# Changing a minibinder against a Methylobacterium sensor histidine kinase

The target is a sensor histidine kinase from Methylobacterium, possibly a single domain of it.

Target sequence: MVIAALHPFGVEQDHRFKIGGPILRLAPRVALAFALAIHELATNSVKYGSLSLDDGRVIVSWDVADRSGSDRLWFQWQEVGGPRVSRPTRTGFGSRMIERALAQEIGGTAEIEYRPRGIVFTAEAPLAEITRD

Starting binder: SLDLEEVLPALLGAISDGGPDEFARRIVRGLSPEELRRRYEAYRRKLDRASSEEEAVRAFQAFLRELRAAQ

In silico complex, binder last:
């Protein structure tokens, strides 16, 4: 399994995670909301997703892109190598909770897509809203 | 097996520019690890018992408010 280091002094690494993106300073309130949302995604993955199988892994990525004259955060949590995902199972409270609660906290959008090979969670938000402290 | 307590700070550090140690100091400064665990377990019980999407969202947001107030 691939291990990634993301900052100058090393990173605690797990071979089941691939993590990549630019260095980005989040406002503490936003960082906390992402932390909790990511924890819920990880908990679900251990129970039902890619992390429930030894060969499963998670790819976490983010980037900043200009849209209509302002920068926006794009964040993705992608699961691969796990059990087959059925599209109709996305009505659970946990999934809708993550989508709704995070979107409200970051002033943007958050959505879980149920692809057969694994879920893809995407969040987008105005950079100005998530970096002000 | 995965240790979420070990992995989560690294993920959060990757998102912030301060690294895992700096991020942890900003996020959990106001609570002891024992207090954080206790509040997290209470939050998890509310999620497990939630009977609607609205209840689950409220539990998540209430827990966030508790964590923010402790900062």
């Amino acid at each position: 399994m691939v291990i990634a280091a993301l900052h100058p002094f090393g990173v605690e690494q797990d071979h089941r995670f691939k993590i990549g993106g630019p260095i980005l300073r989040l406002a503490p309130r936003v960082a906390l909301a992402f932390a909790l949302a990511i924890h819920e995604l990880a908990t679900n993955s251990v129970k039902y997703g890619s992390l429930s199988l030894d060969d499963g892994r998670v790819i976490v990525s983010w980037d900043v892109a200009d849209r209509s004259g302002s920068d926006r955060l794009w964040f993705q949590w992608q699961e691969v190598g796990g059990p087959r995902v059925s599209r109709p199972t996305r009505t659970g409270f946990g999934s809708r909770m993550i989508e709704r609660a995070l979107a409200q906290e970051i002033g943007g959008t958050a959505e879980i897509e149920y692809r057969p090979r694994g879920i893809v969670f995407t969040a987008e938000a105005p950079l100005a809203e998530i970096t002000r402290d | 097996s995965l240790d979420l307590e070990e992995v989560l700070p690294a993920l959060l550090g990757a998102i912030s520019d301060g690294g895992p140690d700096e991020f942890a100091r900003r996020i959990v400064r106001g609570l002891s690890p024992e207090e954080l665990r206790r509040r997290y377990e209470a939050y998890r019980r509310k999620l497990d018992r939630a009977s609607s999407e609205e209840e689950a969202v409220r539990a998540f947001q209430a827990f966030l408010r508790e964590l923010r107030a402790a900062q």

All structures and outcomes here are computed by a prediction model, not measured, and real binding may differ.

## E54V, F60Y and L67M

How does the starting binder take these three changes?

The candidate comes out far behind in the prediction and has no reliable pose. Phe60, on the binder's fourth helix, ordinarily rests against target Leu36, Ala37, Met97 and Ala101, a nonpolar patch that may not suit tyrosine's hydroxyl. Glu54 and Leu67 only graze the target, but either change could contribute.

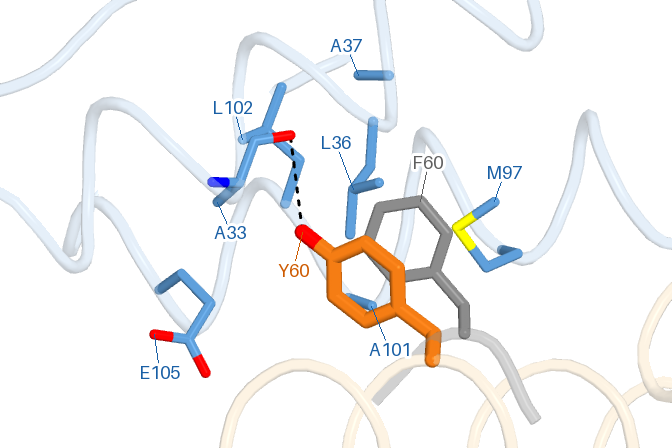
F60Y near target Leu36, Ala37, Met97 and Ala101, with the old side chain gray, the new one orange and target residues blue. The close-ups each come from a single predicted structure, whose polar contacts are dashed; some don't hold up in repeat predictions, and the text doesn't count them.

## I15D, E54D and Q61R

What happens with two aspartates and an arginine?

This candidate comes out ahead and becomes the template for further changes. Asp54 forms a salt bridge with target Arg100, which Glu54 only brushed. Arg61 keeps glutamine's hydrogen bond to target Gln104 and adds a salt bridge to Glu105. Loop position 15 makes no lasting contact either way. The charge pairs plausibly help, though neither is tested alone.

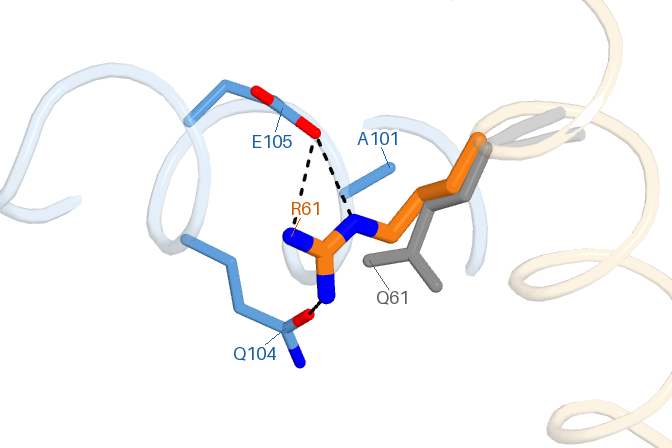
Q61R beside target Ala101, Gln104 and Glu105.

## L4Y, L8Y and S52I

Can tyrosines replace two leucines of the first helix, with isoleucine at loop position 52?

The prediction puts this candidate far behind, with its placement uncertain. In the template, Leu4 lies against target Leu26 and Trp62, and Leu8 against Ile38 and Trp62. Bulky, partly polar rings may fit poorly there. Ser52 merely skims target Phe93.

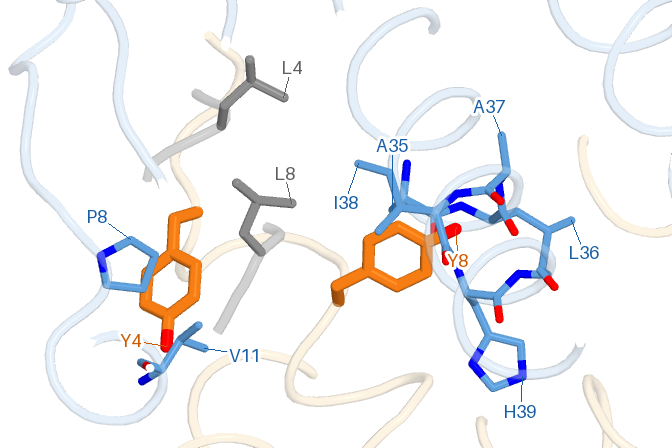
L8Y and L4Y laid onto the template's pose, with target Ala35, Ile38 and His39.

## D3H, E5R and R61S

What follows from two changes near the binder's start and a serine at 61?

The candidate comes out about level, in a shifted pose, and the template stays. None of the new residues keeps a steady contact. Serine gives up Arg61's bonds to target Gln104 and Glu105, which suggests they are dispensable, at least in this pose.

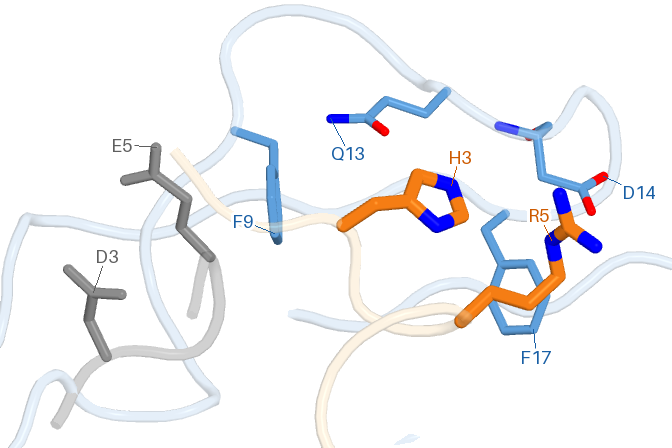
E5R and D3H near target Phe9, Gln13, Asp14 and Phe17, with the old binder laid onto the new pose.

## L12F, Y43R and E53L

How do changes in three different helices fare?

They land far behind, without a dependable pose. The template's Leu12 touches target Phe17 and Trp77, Tyr43 hydrogen-bonds to target Glu40, and Glu53 pairs with target Arg96 and Arg100. Leucine cannot make those salt bridges, which is one possible cause among the three.

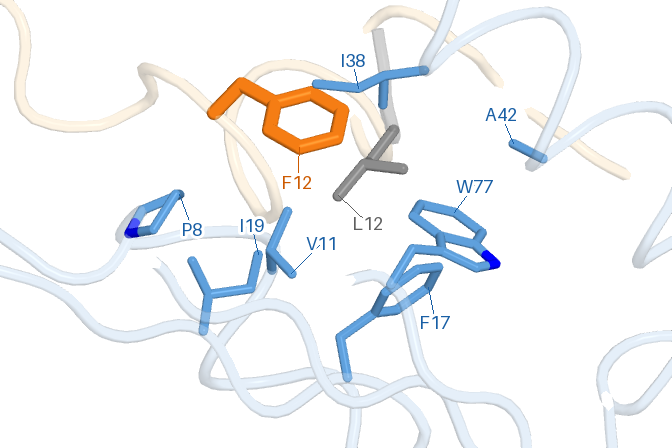
L12F laid onto the template's pose, near target Phe17, Ile38 and Trp77.

## L11A, R44L and D54S

What if one side chain shrinks and two lose their charge?

The candidate falls far behind, and the model cannot place it reliably. Alanine offers less surface than Leu11 for target Ala35 and Ile38. The other changes remove the charges that pair Arg44 with target Glu40 and Asp54 with target Arg100. Any of these losses could matter.

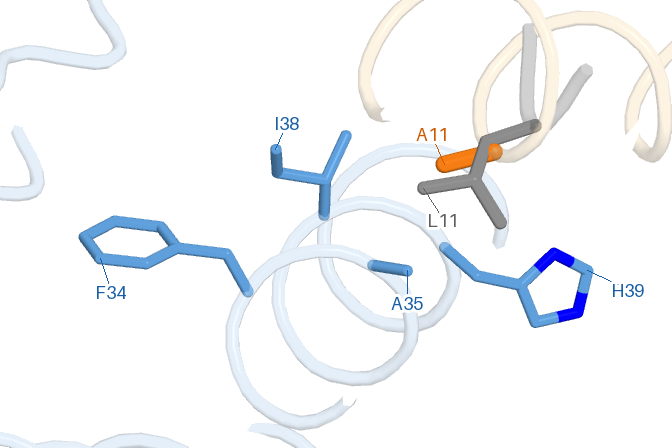
L11A beside target Ala35, Ile38 and His39.

## E5K, S52N and A56M

What do lysine, asparagine and methionine bring?

The prediction is essentially unchanged, so none is kept. Met56 extends alanine's contact with target Met97 to Phe93 and Gly94, Lys5 meets target Trp62, and Asn52 still only skims target Phe93. Meanwhile, Glu53 packs less against target Arg100. More contact does not necessarily mean a better prediction.

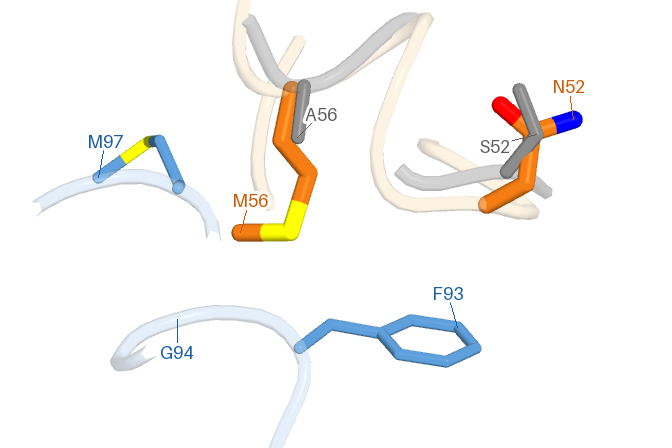
A56M and S52N near target Phe93, Gly94 and Met97.

## L2F, L64N and L67V

What comes of replacing three leucines?

This candidate comes out far behind, with no trustworthy pose. In the template, Leu2 makes a backbone hydrogen bond with target Leu26 and touches Ala31. Leu64 and Leu67 cover target Leu32, and Leu64 also reaches Ala33. Polar asparagine seems a poor partner for that surface, though the other changes may share the blame.

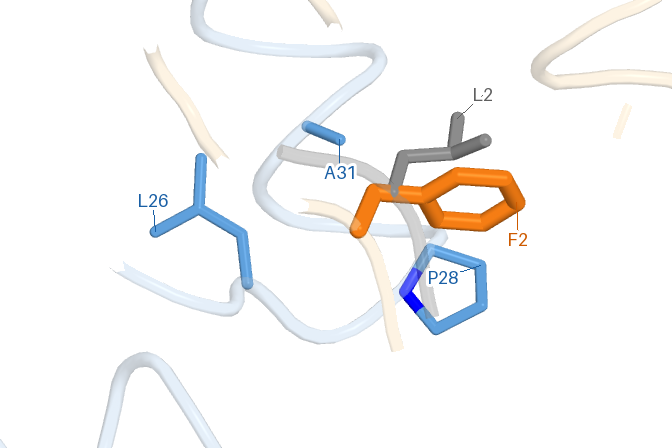
L2F near target Leu26, Pro28 and Ala31.

## Y43F, D54E and V57L

How do three conservative changes perform?

They finish far behind, leaving the pose unresolved. Phenylalanine lacks the hydroxyl that Tyr43 offers target Glu40. Leucine may crowd Val57's place among target Met97, Arg100 and Ala101. Glutamate restores the starting residue at 54, which barely reached target Arg100.

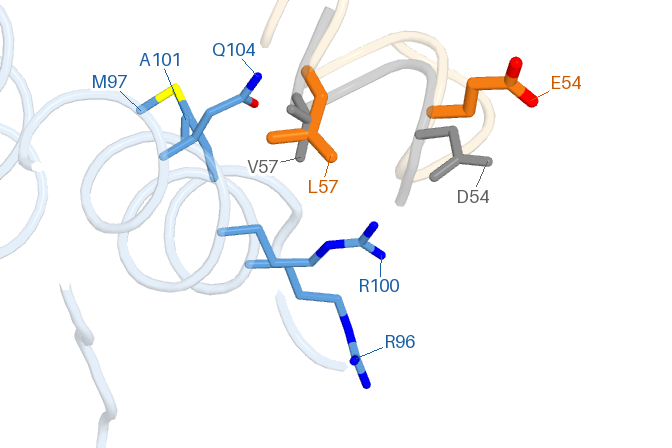
V57L and D54E near target Met97, Arg100 and Ala101.

## A50M, E53Q and R68Q

What happens when glutamines replace two charged residues and position 50 grows?

The prediction places the candidate far behind, and its pose moves. Gln53 loses the salt bridges to target Arg96 and Arg100. Gln68 loses both the bridge to target Glu105 and the hydrogen bond to Arg29's backbone, and Tyr43 lets go of target Glu40. Met50, like alanine, hardly touches target Phe93. The lost polar pairs are a likely explanation.

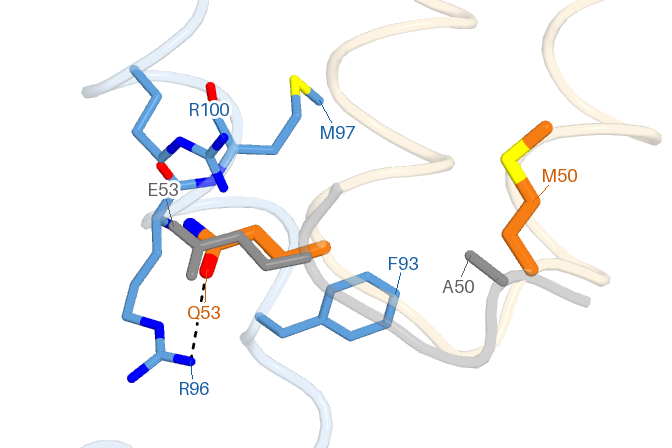
E53Q and A50M near target Phe93, Arg96 and Arg100.

## E5R, L11V and A14G

How does the binder respond to changes in and just after its first helix?

The candidate comes out ahead, and all three changes enter the template. Val11 keeps leucine's contacts with target Ala35 and Ile38 and adds His39. Arg5 lies against target Trp62 instead of Leu6, while Gly14 only brushes the target. Binder Asp3 also gains a hydrogen bond to target Leu24's backbone. This end may now sit more snugly, although E5R was also in an earlier level candidate.

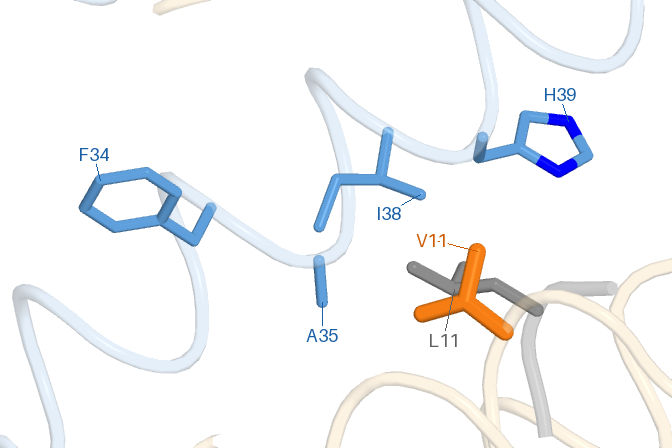
L11V beside target Ala35, Ile38 and His39.

## A50V, S52H and E53K

What does reversing the charge at 53 do, alongside two loop changes?

It leaves the candidate far behind. Lys53 faces target Arg100 with a like charge, and both salt bridges disappear, suggesting that this site favors an acid. Val50 barely meets the target and His52 has no steady contact. Binder Tyr43 and Leu47 lose contacts too.

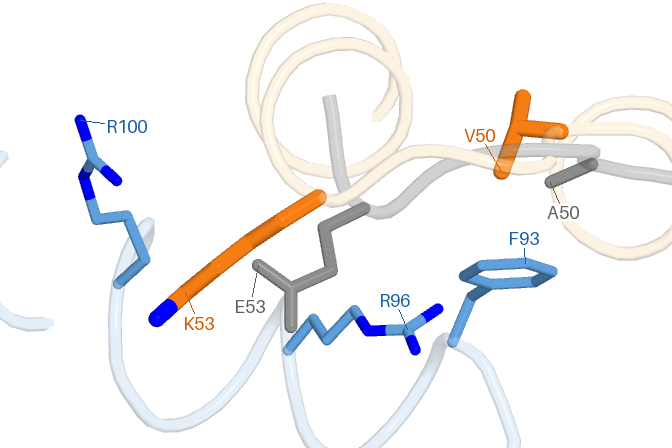
E53K and A50V near target Phe93, Arg96 and Arg100.

## L4F, G14V and R44N

What results from two larger nonpolar residues and an asparagine?

The candidate comes out behind. Phe4 keeps its backbone bond to target Leu24 and touches more of the pocket around Trp62, while Val14 reaches target Phe17. However, Asn44 loses the salt bridge to target Glu40, and Tyr40 its hydrogen bond to target His39. These losses may outweigh the added packing.

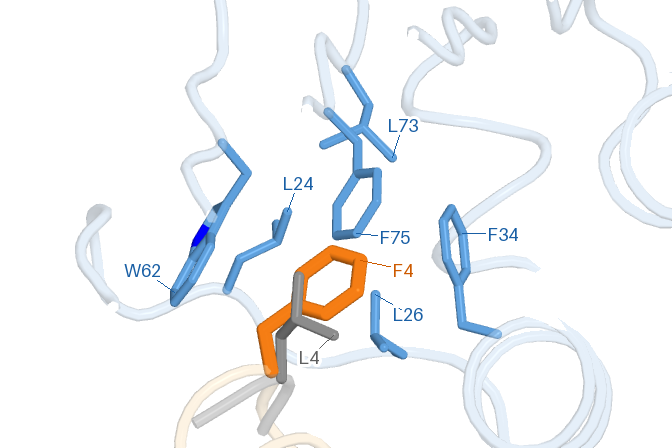
L4F among target Leu24, Leu26, Phe34, Trp62, Leu73 and Phe75.

## D3E, P9V and L64I

Where do glutamate, valine and isoleucine leave the design?

It comes out roughly even, with a shifted pose, and the template stands. Ile64 keeps leucine's contacts, including target Leu32, Ala33 and Leu36. Glu3 trades a hydrogen bond to target Leu24's backbone for a salt bridge to Arg25. Position 9 stays out of steady contact, and Tyr43 loses its bond to target Glu40.

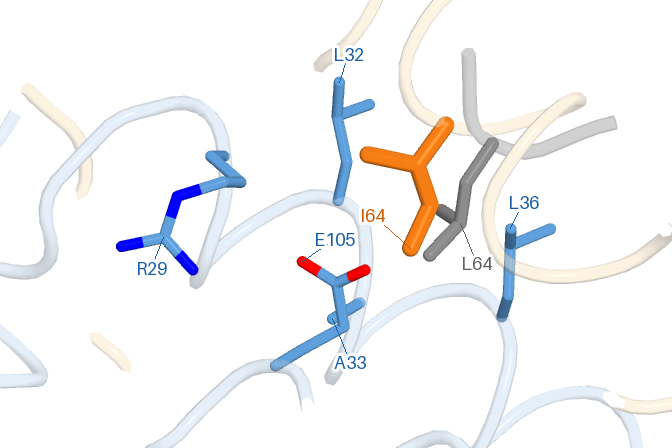
L64I near target Leu32, Ala33, Leu36 and Glu105.

## L2I, I27L and S32T

What is the effect of two isomer swaps and an extra methyl group?

The prediction puts this candidate ahead, making it the new template. Ile2 keeps the backbone bond to target Leu26 and adds packing on Pro28. Leu27 touches target Leu32 more lightly than isoleucine did, while binder Phe23 now packs against it. Position 32 has no steady contact. The gain may reflect a subtly better fit, but no change is isolated.

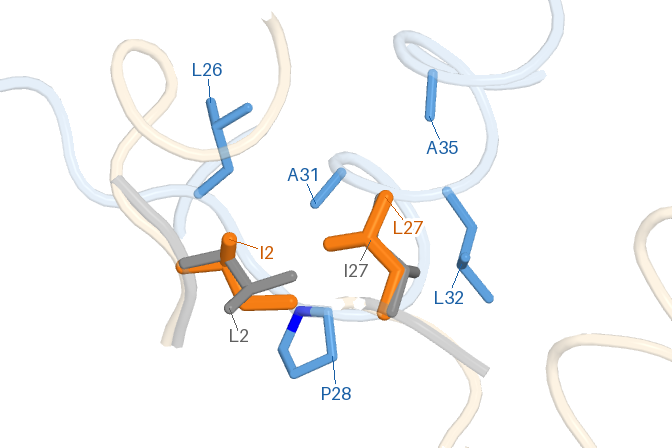
L2I and I27L near target Leu26, Pro28, Ala31, Leu32 and Ala35.

## I2R, G14Y and F60V

What if positions 2 and 14 grow while 60 shrinks?

The candidate comes out far behind. Val60 touches target Ile98 and Ala101 but abandons Leu36, Ala37 and Met97, probably underfilling the patch. Arg2 keeps its backbone bond but loses target Pro28, and Tyr14 finds no lasting partner.

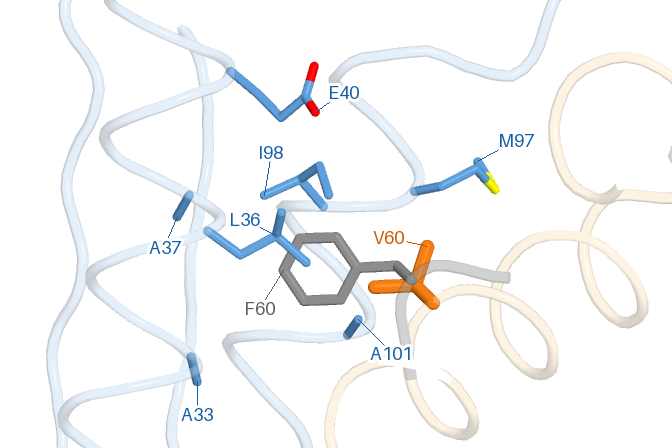
F60V near target Leu36, Ala37, Met97, Ile98 and Ala101.

## The resulting design

The best design carries L2I, E5R, L11V, A14G, I15D, I27L, S32T, E54D and Q61R. It comes out far ahead of the start, with a confidently predicted interface.

Final sequence: SIDLREVLPAVLGGDSDGGPDEFARRLVRGLTPEELRRRYEAYRRKLDRASSEDEAVRAFRAFLRELRAAQ

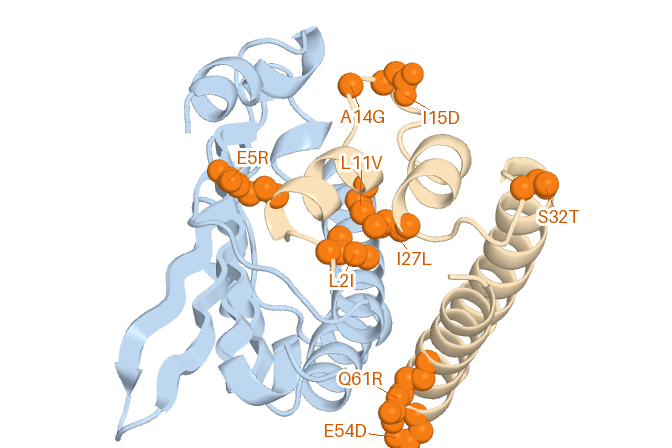
The final complex, with the target pale blue, the binder pale orange and changed side chains as orange spheres.

## What does this target want from a binder?

Because the changes come in threes, each preference is an inference. The predictions favor aliphatic residues at binder positions 2, 4, 8, 11 and 12, covering the surface around target Ala31, Ile38 and Trp62, with backbone bonds to target Leu24 and Leu26. On the fourth helix, they favor Val57, Phe60 and leucine or isoleucine at 64, against target Leu32, Leu36 and Met97.

Around this core, they favor Glu53 and Asp54 facing target Arg96 and Arg100, Tyr43 and Arg44 facing target Glu40, and Arg68 facing target Glu105. Arg61 appears more negotiable.

The changes to avoid are those seen only in candidates that fall behind: removing the acid at 53, replacing Phe60, Tyr43 or Arg44, and putting aromatic rings in the aliphatic positions at the binder's start.